A binding site made of β-strands and the loops around them poses a mixed chemical problem. Its backbone needs hydrogen-bond partners, its nonpolar side chains need cover, and its charged groups must either find a counterpart or stay in water. Here the site belongs to Cas2, a bacterial CRISPR-associated endoribonuclease, and the binder is an 89-residue miniprotein. No affinities were measured, so every structure and binding outcome below is a prediction.

Target sequence: MSGFYLICFDVHHPKRLRKIANEMENFGNRVQRSVFECHLETAQLADLQQRLETLMEPVADQVRYYPLCGKDKQRIIVDGLGQVSADPDFHLV

Starting binder: DLRDILFDVIKKYLPGLSDDTVRSIIDAINVPNPPNAVLLKAVPDQEGDIIYIHVVYRDLDTGEDYILLLDVDEKKGEAVGYRLYQIAQ

Predicted structure:
């Protein structure tokens, strides 16, 4: 089972964010400083969550997962003023 | 409507911008404007002069949820990027 996700980080420590971002490049595309678009199978999502637990400080850091409507569904994708692509979903952490 | 939501959110996180500047930013954001929308969550982030605002809202007429990623240059008072996603139900 595969899903499309927007994954948003709230990590204020520069070194931790850099390490998280480097790891996230293995899973998806960076669309903002702290935001990634990822196409993940259920096992890959669990894998990513486990890896993030080793990189994040739970008291200081947060991550939000937004499951997005994929290419196979009707959705609104609007991109302006900059180069940005792909679909949204929502997940509270 | 979504424009009213965006005005309130931008004024909240960028209170130094004049009302005219905020309206100009919103005018540059070319997305559908549902008349019956409700804000679900707004989350700010910042890097230097760029404020990133994640605006999660619901279109009450369709029941559809959206996240708008909004990039604003605080110094220039300009939208420098935006992206709209539909959240899966």
């Amino acid at each position: 089972m595969s899903g499309f996700y927007l994954i948003c980080f709230d990590v204020h420590h520069p070194k931790r964010l850099r390490k998280i971002a480097n790891e996230m490049e293995n899973f998806g595309n960076r669309v903002q400083r702290s935001v990634f678009e990822c196409h993940l199978e259920t096992a890959q999502l669990a894998d990513l969550q486990q890896r993030l637990e080793t990189l994040m400080e739970p008291v200081a850091d947060q991550v939000r997962y937004y499951p997005l409507c994929g290419k196979d569904k009707q959705r609104i994708i609007v991109d302006g003023l900059g180069q940005v692509s792909a679909d949204p979903d929502f997940h509270l952490v | 409507d979504l424009r009213d939501i965006l005005f309130d959110v931008i004024k909240k996180y960028l209170p130094g911008l004049s009302d005219d500047t905020v309206r100009s930013i919103i005018d540059a954001i070319n997305v559908p404007n549902p008349p019956n929308a409700v804000l679900l969550k707004a989350v700010p982030d910042q890097e230097g002069d760029i404020i990133y605002i994640h605006v999660v809202y619901r279109d009450l007429d369709t029941g559809e949820d959206y996240i708008l990623l909004l990039d604003v240059d605080e110094k220039k008072g300009e939208a420098v990027g935006y992206r709209l996603y539909q959240i899966a139900q």

The binder presents four strands to the target. Each variant is built on the working design, the best so far, and compared with it.

The first variant makes Ile67→Asp and Arg83→Asn. Ile67, on the binder's third strand, rests against target Leu6 and Tyr66, while Arg83, on the fourth, forms a salt bridge with target Glu37. Predicted binding is greatly reduced, and no reliable pose emerges. Putting a carboxylate against a nonpolar patch and removing an ion pair could each be costly.

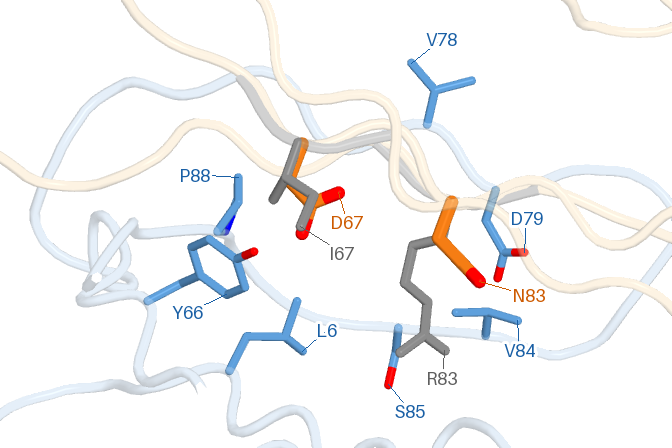
Ile67→Asp and Arg83→Asn, laid onto the earlier pose near target Leu6, Tyr66 and Val84, with old side chains gray, new ones orange and target residues blue. Here and below, any dashes link polar atoms that lie close in one sampled model; a bond that most other predictions lack is treated as absent in the text.

Next come Tyr82→Phe and Ile87→Leu. Tyr82, on the fourth strand, lies against target Gly80 and Leu81, and Ile87, in the tail, touches target Tyr66. Predicted binding is essentially unchanged. Phe82 settles on target Val78 and Leu87 keeps the old contact, as suits conservative replacements.

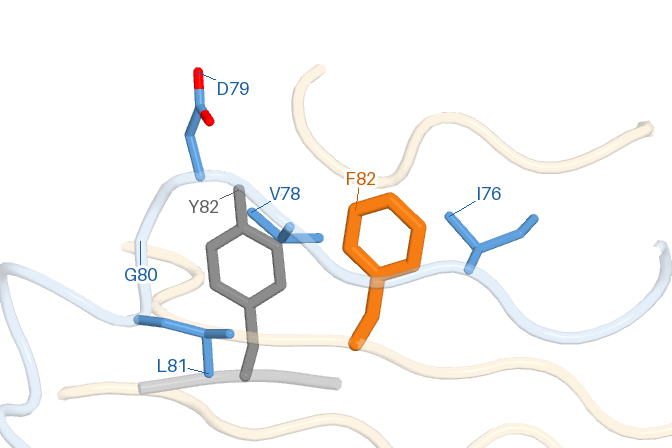
Tyr82→Phe near target Val78, Gly80 and Leu81.

Tyr52→Phe alters a second-strand ring lying on target Gln32 and Arg33, and Tyr82→Ile alters the neighbor of target Gly80. The calculation has no clear preference. Phe52 keeps both contacts, and Ile82 meets target Asp79 in a shifted pose. Neither tyrosine hydroxyl seems necessary.

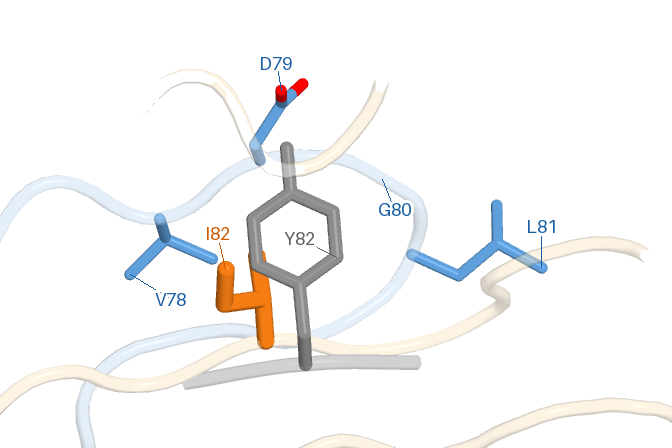
Tyr82→Ile near target Val78, Asp79 and Gly80.

Val80→Leu and Gly81→Trp enlarge two fourth-strand residues that only graze the target around its Leu81. The pair is predicted to stabilize the complex and enters the working design. Leu80 makes a backbone hydrogen bond with target Gly82, while Trp81 contacts the target only lightly. Elsewhere, binder Leu69 gains target Val31 and Val35, and Asp45 bonds to target Ser34, though His54 loses its bond to target Gln32. The benefit may come from better seating of the whole sheet.

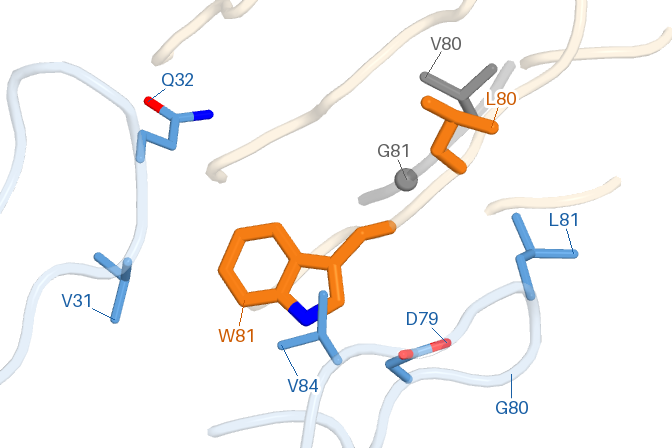
Val80→Leu and Gly81→Trp near target Val31, Gln32 and Leu81.

Leu84→Phe and Ala88→Val follow. Leu84, on the fourth strand, touches target Ile77, and Ala88, in the tail, lies along target Pro67 to Cys69, bonding to the Pro67 backbone. The prediction is about level. Val88 keeps these contacts, and Phe84 pairs with the backbone of target Ile77 and Val78, to no evident advantage.

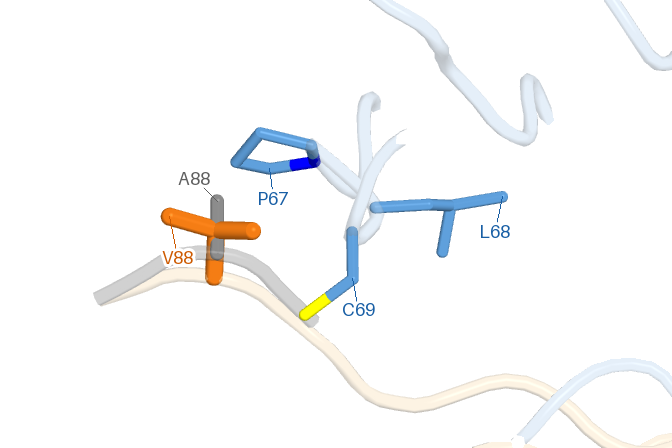
Ala88→Val beside target Pro67, Leu68 and Cys69.

Lys41→Val replaces a first-strand positive charge close to target Arg64. With it comes Tyr85→Trp, at a fourth-strand residue that nestles among target Phe4, Leu6, Leu68 and Ile76 and hydrogen-bonds to Glu37. This variant is predicted to bind more weakly. Trp85 keeps the hydrogen bond but stops packing against Glu37 and Ile76, and Val41 makes little contact. Relieving charge repulsion should help, so the larger ring is the likelier culprit.

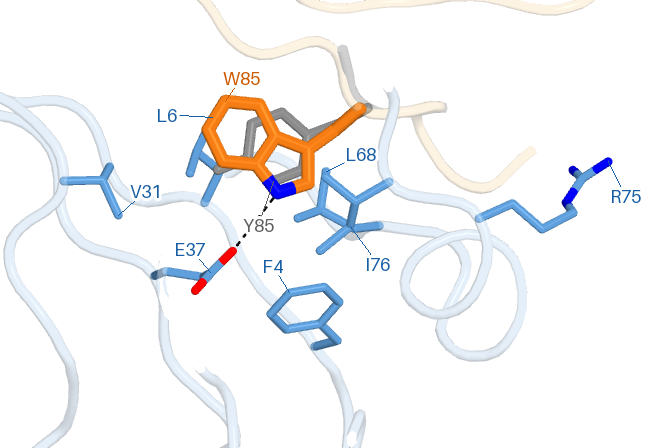
Tyr85→Trp among target Phe4, Leu6, Glu37 and Leu68.

On the second strand, Ile53→Val and Val56→Leu alter a backbone partner of target Gln32 and a neighbor of target Tyr66, respectively. The variant comes out roughly even. Leu56 still meets Tyr66. Val53 loses steady contact, but binder His54 gains bonds to target Gln32 and Arg64, perhaps compensating.

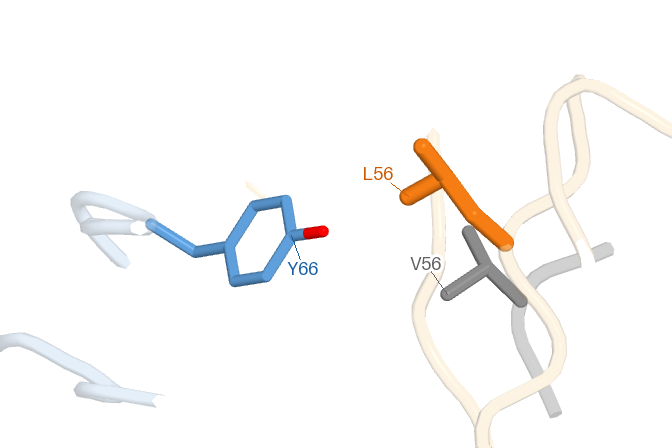
Val56→Leu beside target Tyr66.

Lys41→Asp, Tyr52→Phe, Ile53→Phe and His54→Asn arrive together. The old residues respectively face target Arg64, lie on Gln32 and Arg33, bond to Gln32 through the backbone, and touch Cys8. The set is favored by the calculation, and all four are carried forward. Asp41 now forms a salt bridge with Arg64, Phe52 keeps its contacts, and Phe53 and Asn54 touch only lightly. Turning repulsion into attraction is the most plausible explanation, though no variant isolates it.

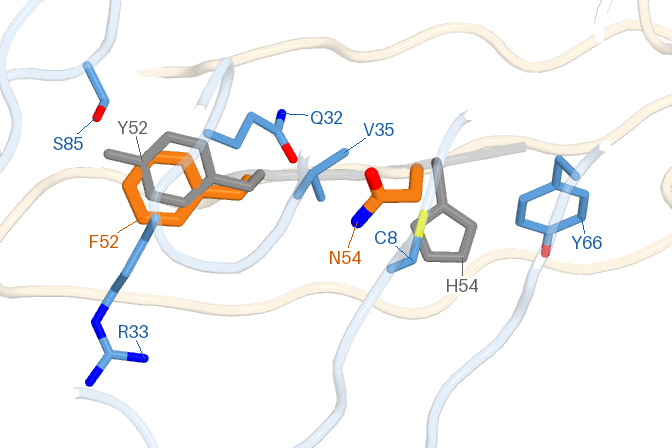
Tyr52→Phe and His54→Asn near target Cys8, Gln32 and Arg33.

Glu47→Gly removes a first-strand salt bridge to target Arg33, while Tyr82→Glu replaces a ring now on target Asp79 and Gly80. Predicted binding hardly moves. Both new residues make little contact. Binder Asp45 also pairs with Arg33, which may make Glu47 dispensable.

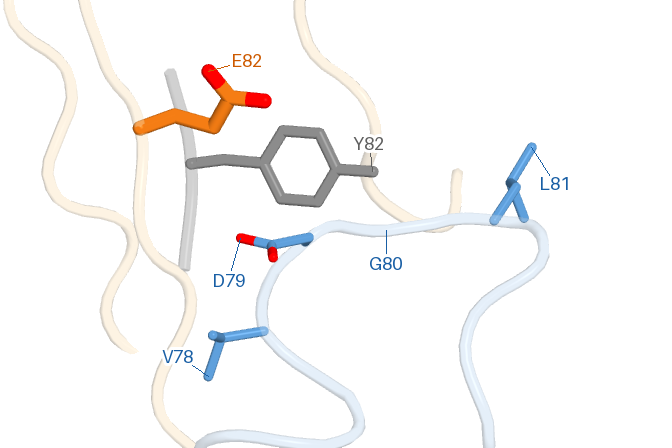
Tyr82→Glu near target Asp79 and Gly80.

Asp45→Gln neutralizes that other partner of target Arg33, also bonded to Ser34, and Tyr82→Gln replaces the same ring. The complex is predicted to be about as stable. Gln45 bonds to Ser34 and the backbone of target Phe9, and Gln82 meets target Val78 and Gly80. One acidic neighbor may be enough for Arg33.

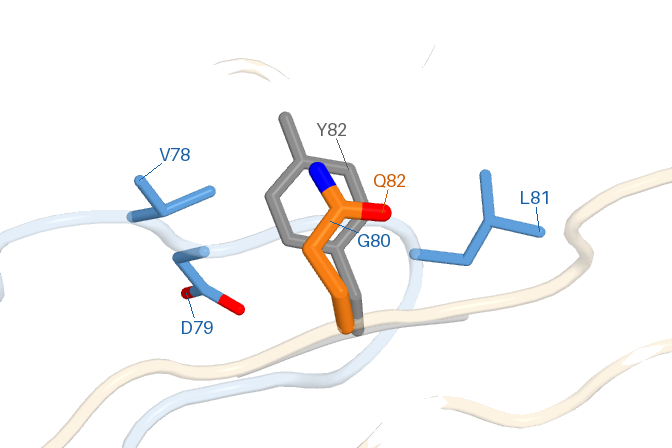
Tyr82→Gln near target Val78 and Gly80.

Gln46→Glu and Leu84→Trp change residues that merely brush target Arg33 and target Ile76 and Ile77, respectively. Predicted binding is unchanged, although the pose moves. Glu46 remains peripheral and Trp84 finds no lasting partner, so neither the charge nor the bulk appears to be used.

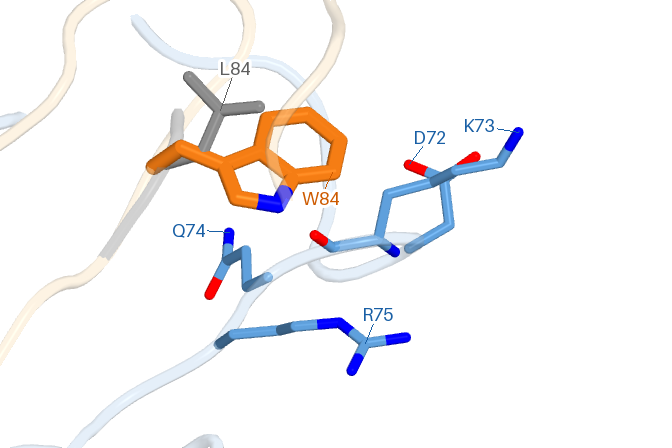
Leu84→Trp, with the old binder laid onto the new pose, near target Lys73, Gln74 and Arg75.

Glu47→Tyr changes a salt-bridge partner of target Arg33, and Tyr85→Glu changes the ring that contacts target Phe4, Leu6, Leu68 and Glu37. The variant falls far behind in the prediction. Tyr47 still lies on Arg33, but Glu85 retains only the Leu68 packing and brings a negative charge up to Glu37. Since position 47 tolerated glycine, lost packing and repulsion at 85 probably dominate.

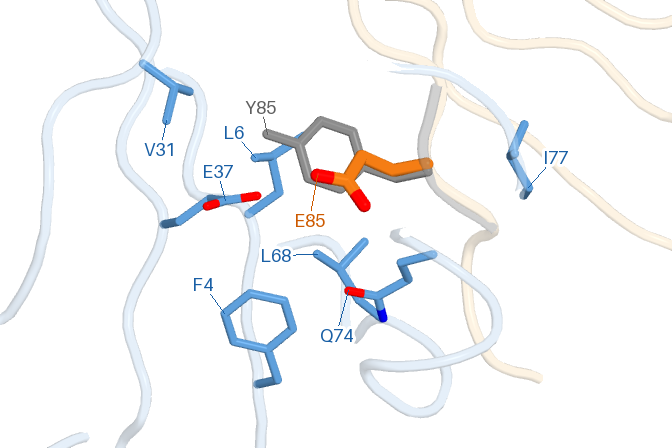
Tyr85→Glu near target Leu6, Glu37 and Leu68.

Another variant combines Ile67→Phe, Tyr82→Gln, Leu84→Val and Ile87→Trp. Ile67 covers target Leu6 and Tyr66, Ile87 also touches Tyr66, and the other two lie along the stretch from target Ile76 to Gly80. The combination is predicted to destabilize the complex severely. Gln82 and Val84 gain backbone bonds and Phe67 keeps its partners, but Trp87 moves to target Leu68 and Gln74. The pose shifts, parting binder Leu69 from target Leu6 and binder Gln86 from target Cys69. The two new rings may be too bulky for this patch.

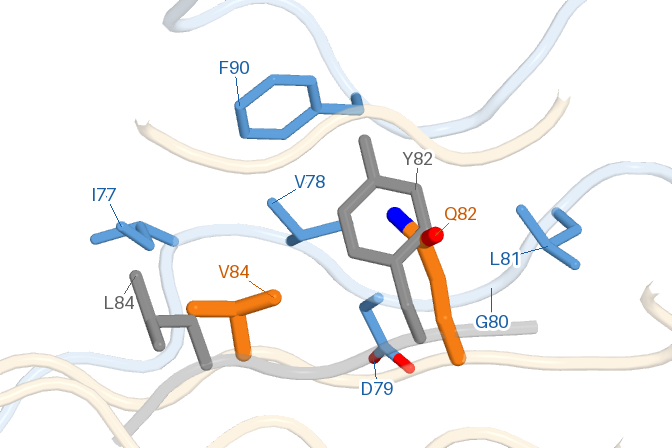
Tyr82→Gln and Leu84→Val near target Ile77, Val78 and Gly80.

Ile26→Val, in the binder's second helix, and Ile51→Ala, on its second strand, shrink residues with no persistent target contact. Predicted binding is improved, and both join the working design. Neither new residue engages the target, but binder Leu69 regains target Val35, Leu70 regains a backbone bond to target Gln32, and Trp81 packs against target Val31. Altered packing within the binder may reposition its sheet, though the contacts do not show how.

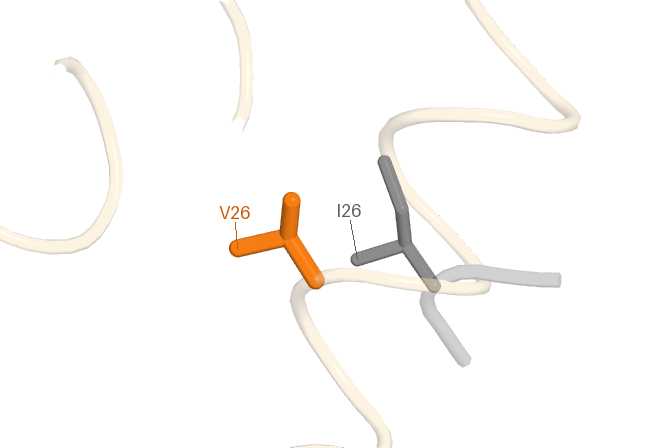
Ile26→Val, with no target residue close enough to draw.

Phe53→His and Asp71→His alter two hydrogen-bond partners of target Gln32. They are joined by Tyr85→Leu, at the ring bonded to target Glu37, and Gln86→Tyr, at the backbone partner of target Cys69. The calculation strongly disfavors this variant and finds no dependable pose. Leucine cannot hydrogen-bond to Glu37 through its side chain, but any of the four changes could contribute.

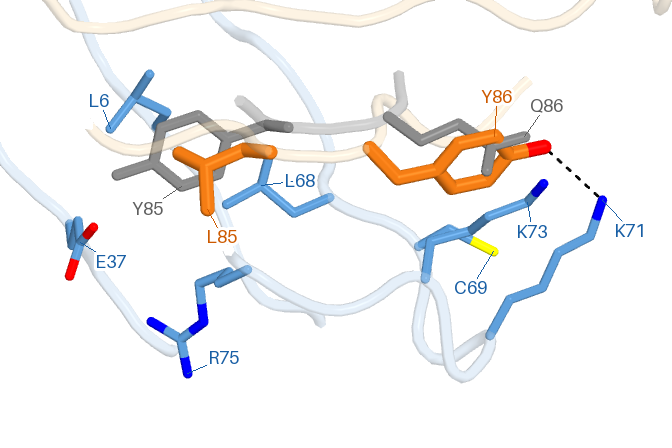
Tyr85→Leu and Gln86→Tyr near target Leu6, Glu37 and Cys69.

Tyr82→Phe returns, now at a residue that just skims target Val78, alongside Gln86→Glu at the partner of target Cys69. Predicted binding stays much the same. Phe82 packs against Val78, and Glu86 preserves the Cys69 bond, which uses only backbone atoms.

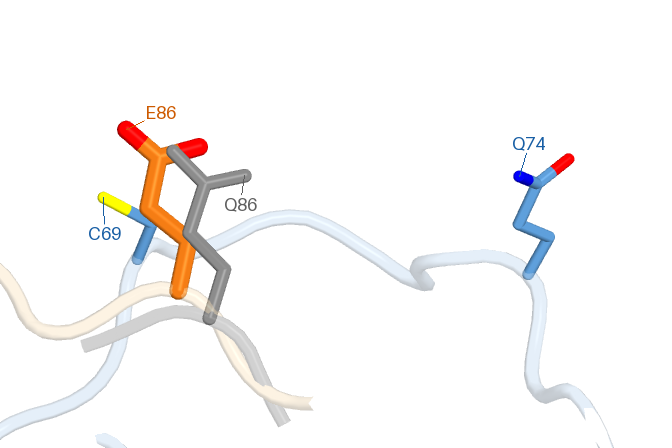
Gln86→Glu near target Cys69 and Gln74.

In the tail, Ile87→Val shortens the contact with target Tyr66, and Ala88→Ile enlarges the residue along target Pro67 to Cys69. The pair comes out behind in the prediction. Ile88 keeps its contacts, but Val87 no longer reaches Tyr66, and binder Asn54 loses a bond to target Gln32. Leucine at 87 kept the Tyr66 contact and was tolerated, so reach may matter, though crowding at 88 remains possible.

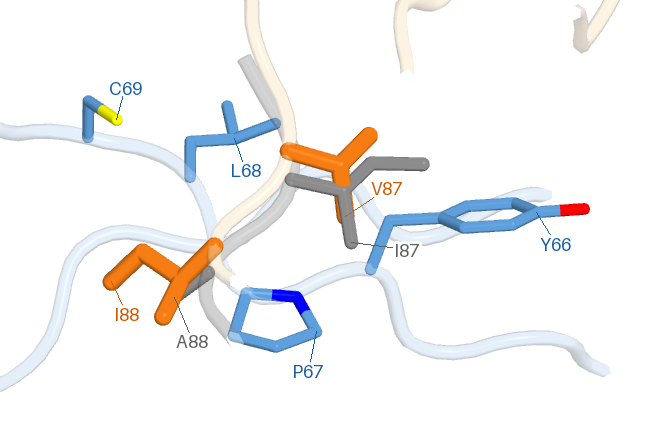
Ile87→Val and Ala88→Ile beside target Tyr66, Pro67 and Leu68.

Leu80→Gly strips a side chain with only slight target contact, and Arg83→Leu replaces one that now pairs with both target Glu37 and Asp87. Predicted binding is reduced. Leu83 turns to target Ile77, the pose shifts, and binder Asn54 and Leu70 lose their bonds to target Gln32. The missing salt bridges are the likely cost, although glycine may also loosen the strand.

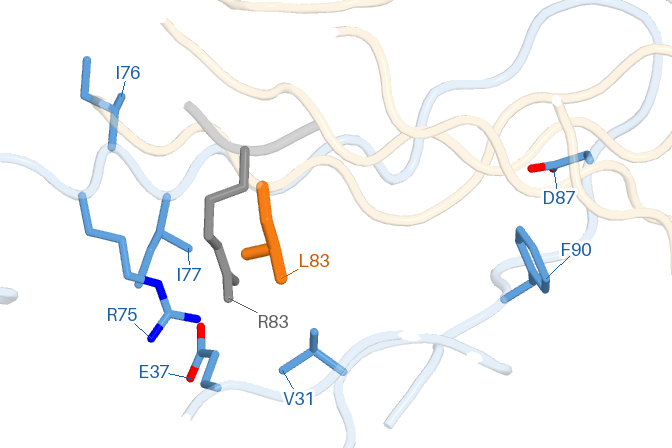
Arg83→Leu near target Glu37, Ile77 and Asp87.

Leu80→Gln and Trp81→Met change that same lightly engaged leucine and the ring lying on target Val31 and Ser85. The prediction shows no clear difference. Both new residues touch only lightly, while binder Leu69 picks up Val31. The earlier gain at these positions apparently does not require leucine and tryptophan specifically.

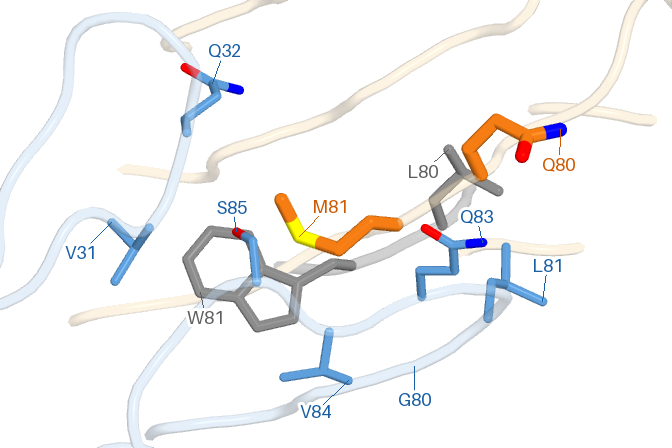
Leu80→Gln and Trp81→Met near target Val31, Leu81 and Ser85.

The best design overall carries Ile26→Val, Lys41→Asp, Ile51→Ala, Tyr52→Phe, Ile53→Phe, His54→Asn, Val80→Leu and Gly81→Trp. It is predicted to bind much more tightly than the start, with a confidently modelled interface.

Its sequence is: DLRDILFDVIKKYLPGLSDDTVRSIVDAINVPNPPNAVLLDAVPDQEGDIAFFNVVYRDLDTGEDYILLLDVDEKKGEALWYRLYQIAQ

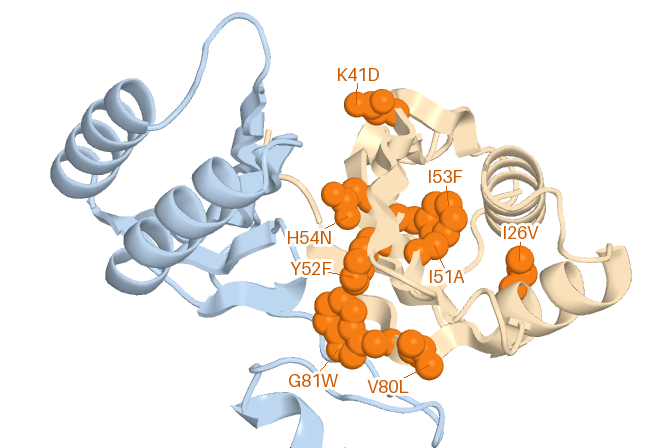
The final complex, with the target pale blue, the binder pale orange and side chains that differ from the start as orange spheres.

Because the changes came in groups, the lessons for single positions are inferences. The predictions favor aliphatic side chains at binder positions 67, 69 and 87 over target Leu6 and Tyr66, with isoleucine or leucine at 87. They favor tyrosine at 85, which both covers nonpolar surface and hydrogen-bonds to target Glu37; every variant replacing it fell behind. Charges do best when complementary, with arginine at 83 facing target Glu37 and Asp87, aspartate at 41 facing target Arg64, and an acid at 45 or 47 facing target Arg33.

The best design also surrounds target Gln32 with hydrogen bonds from positions 53, 54, 70 and 71, and holds target Cys69 and Pro67 through the backbone at 86 and 88. Positions 82 and 84 accept varied side chains, while larger residues at 80 and 81 and smaller ones at 26 and 51 accompany predicted gains. The predictions argue against acids at 67 or 85, bulky rings at 67 and 87 together, and giving up the positive charge at 83.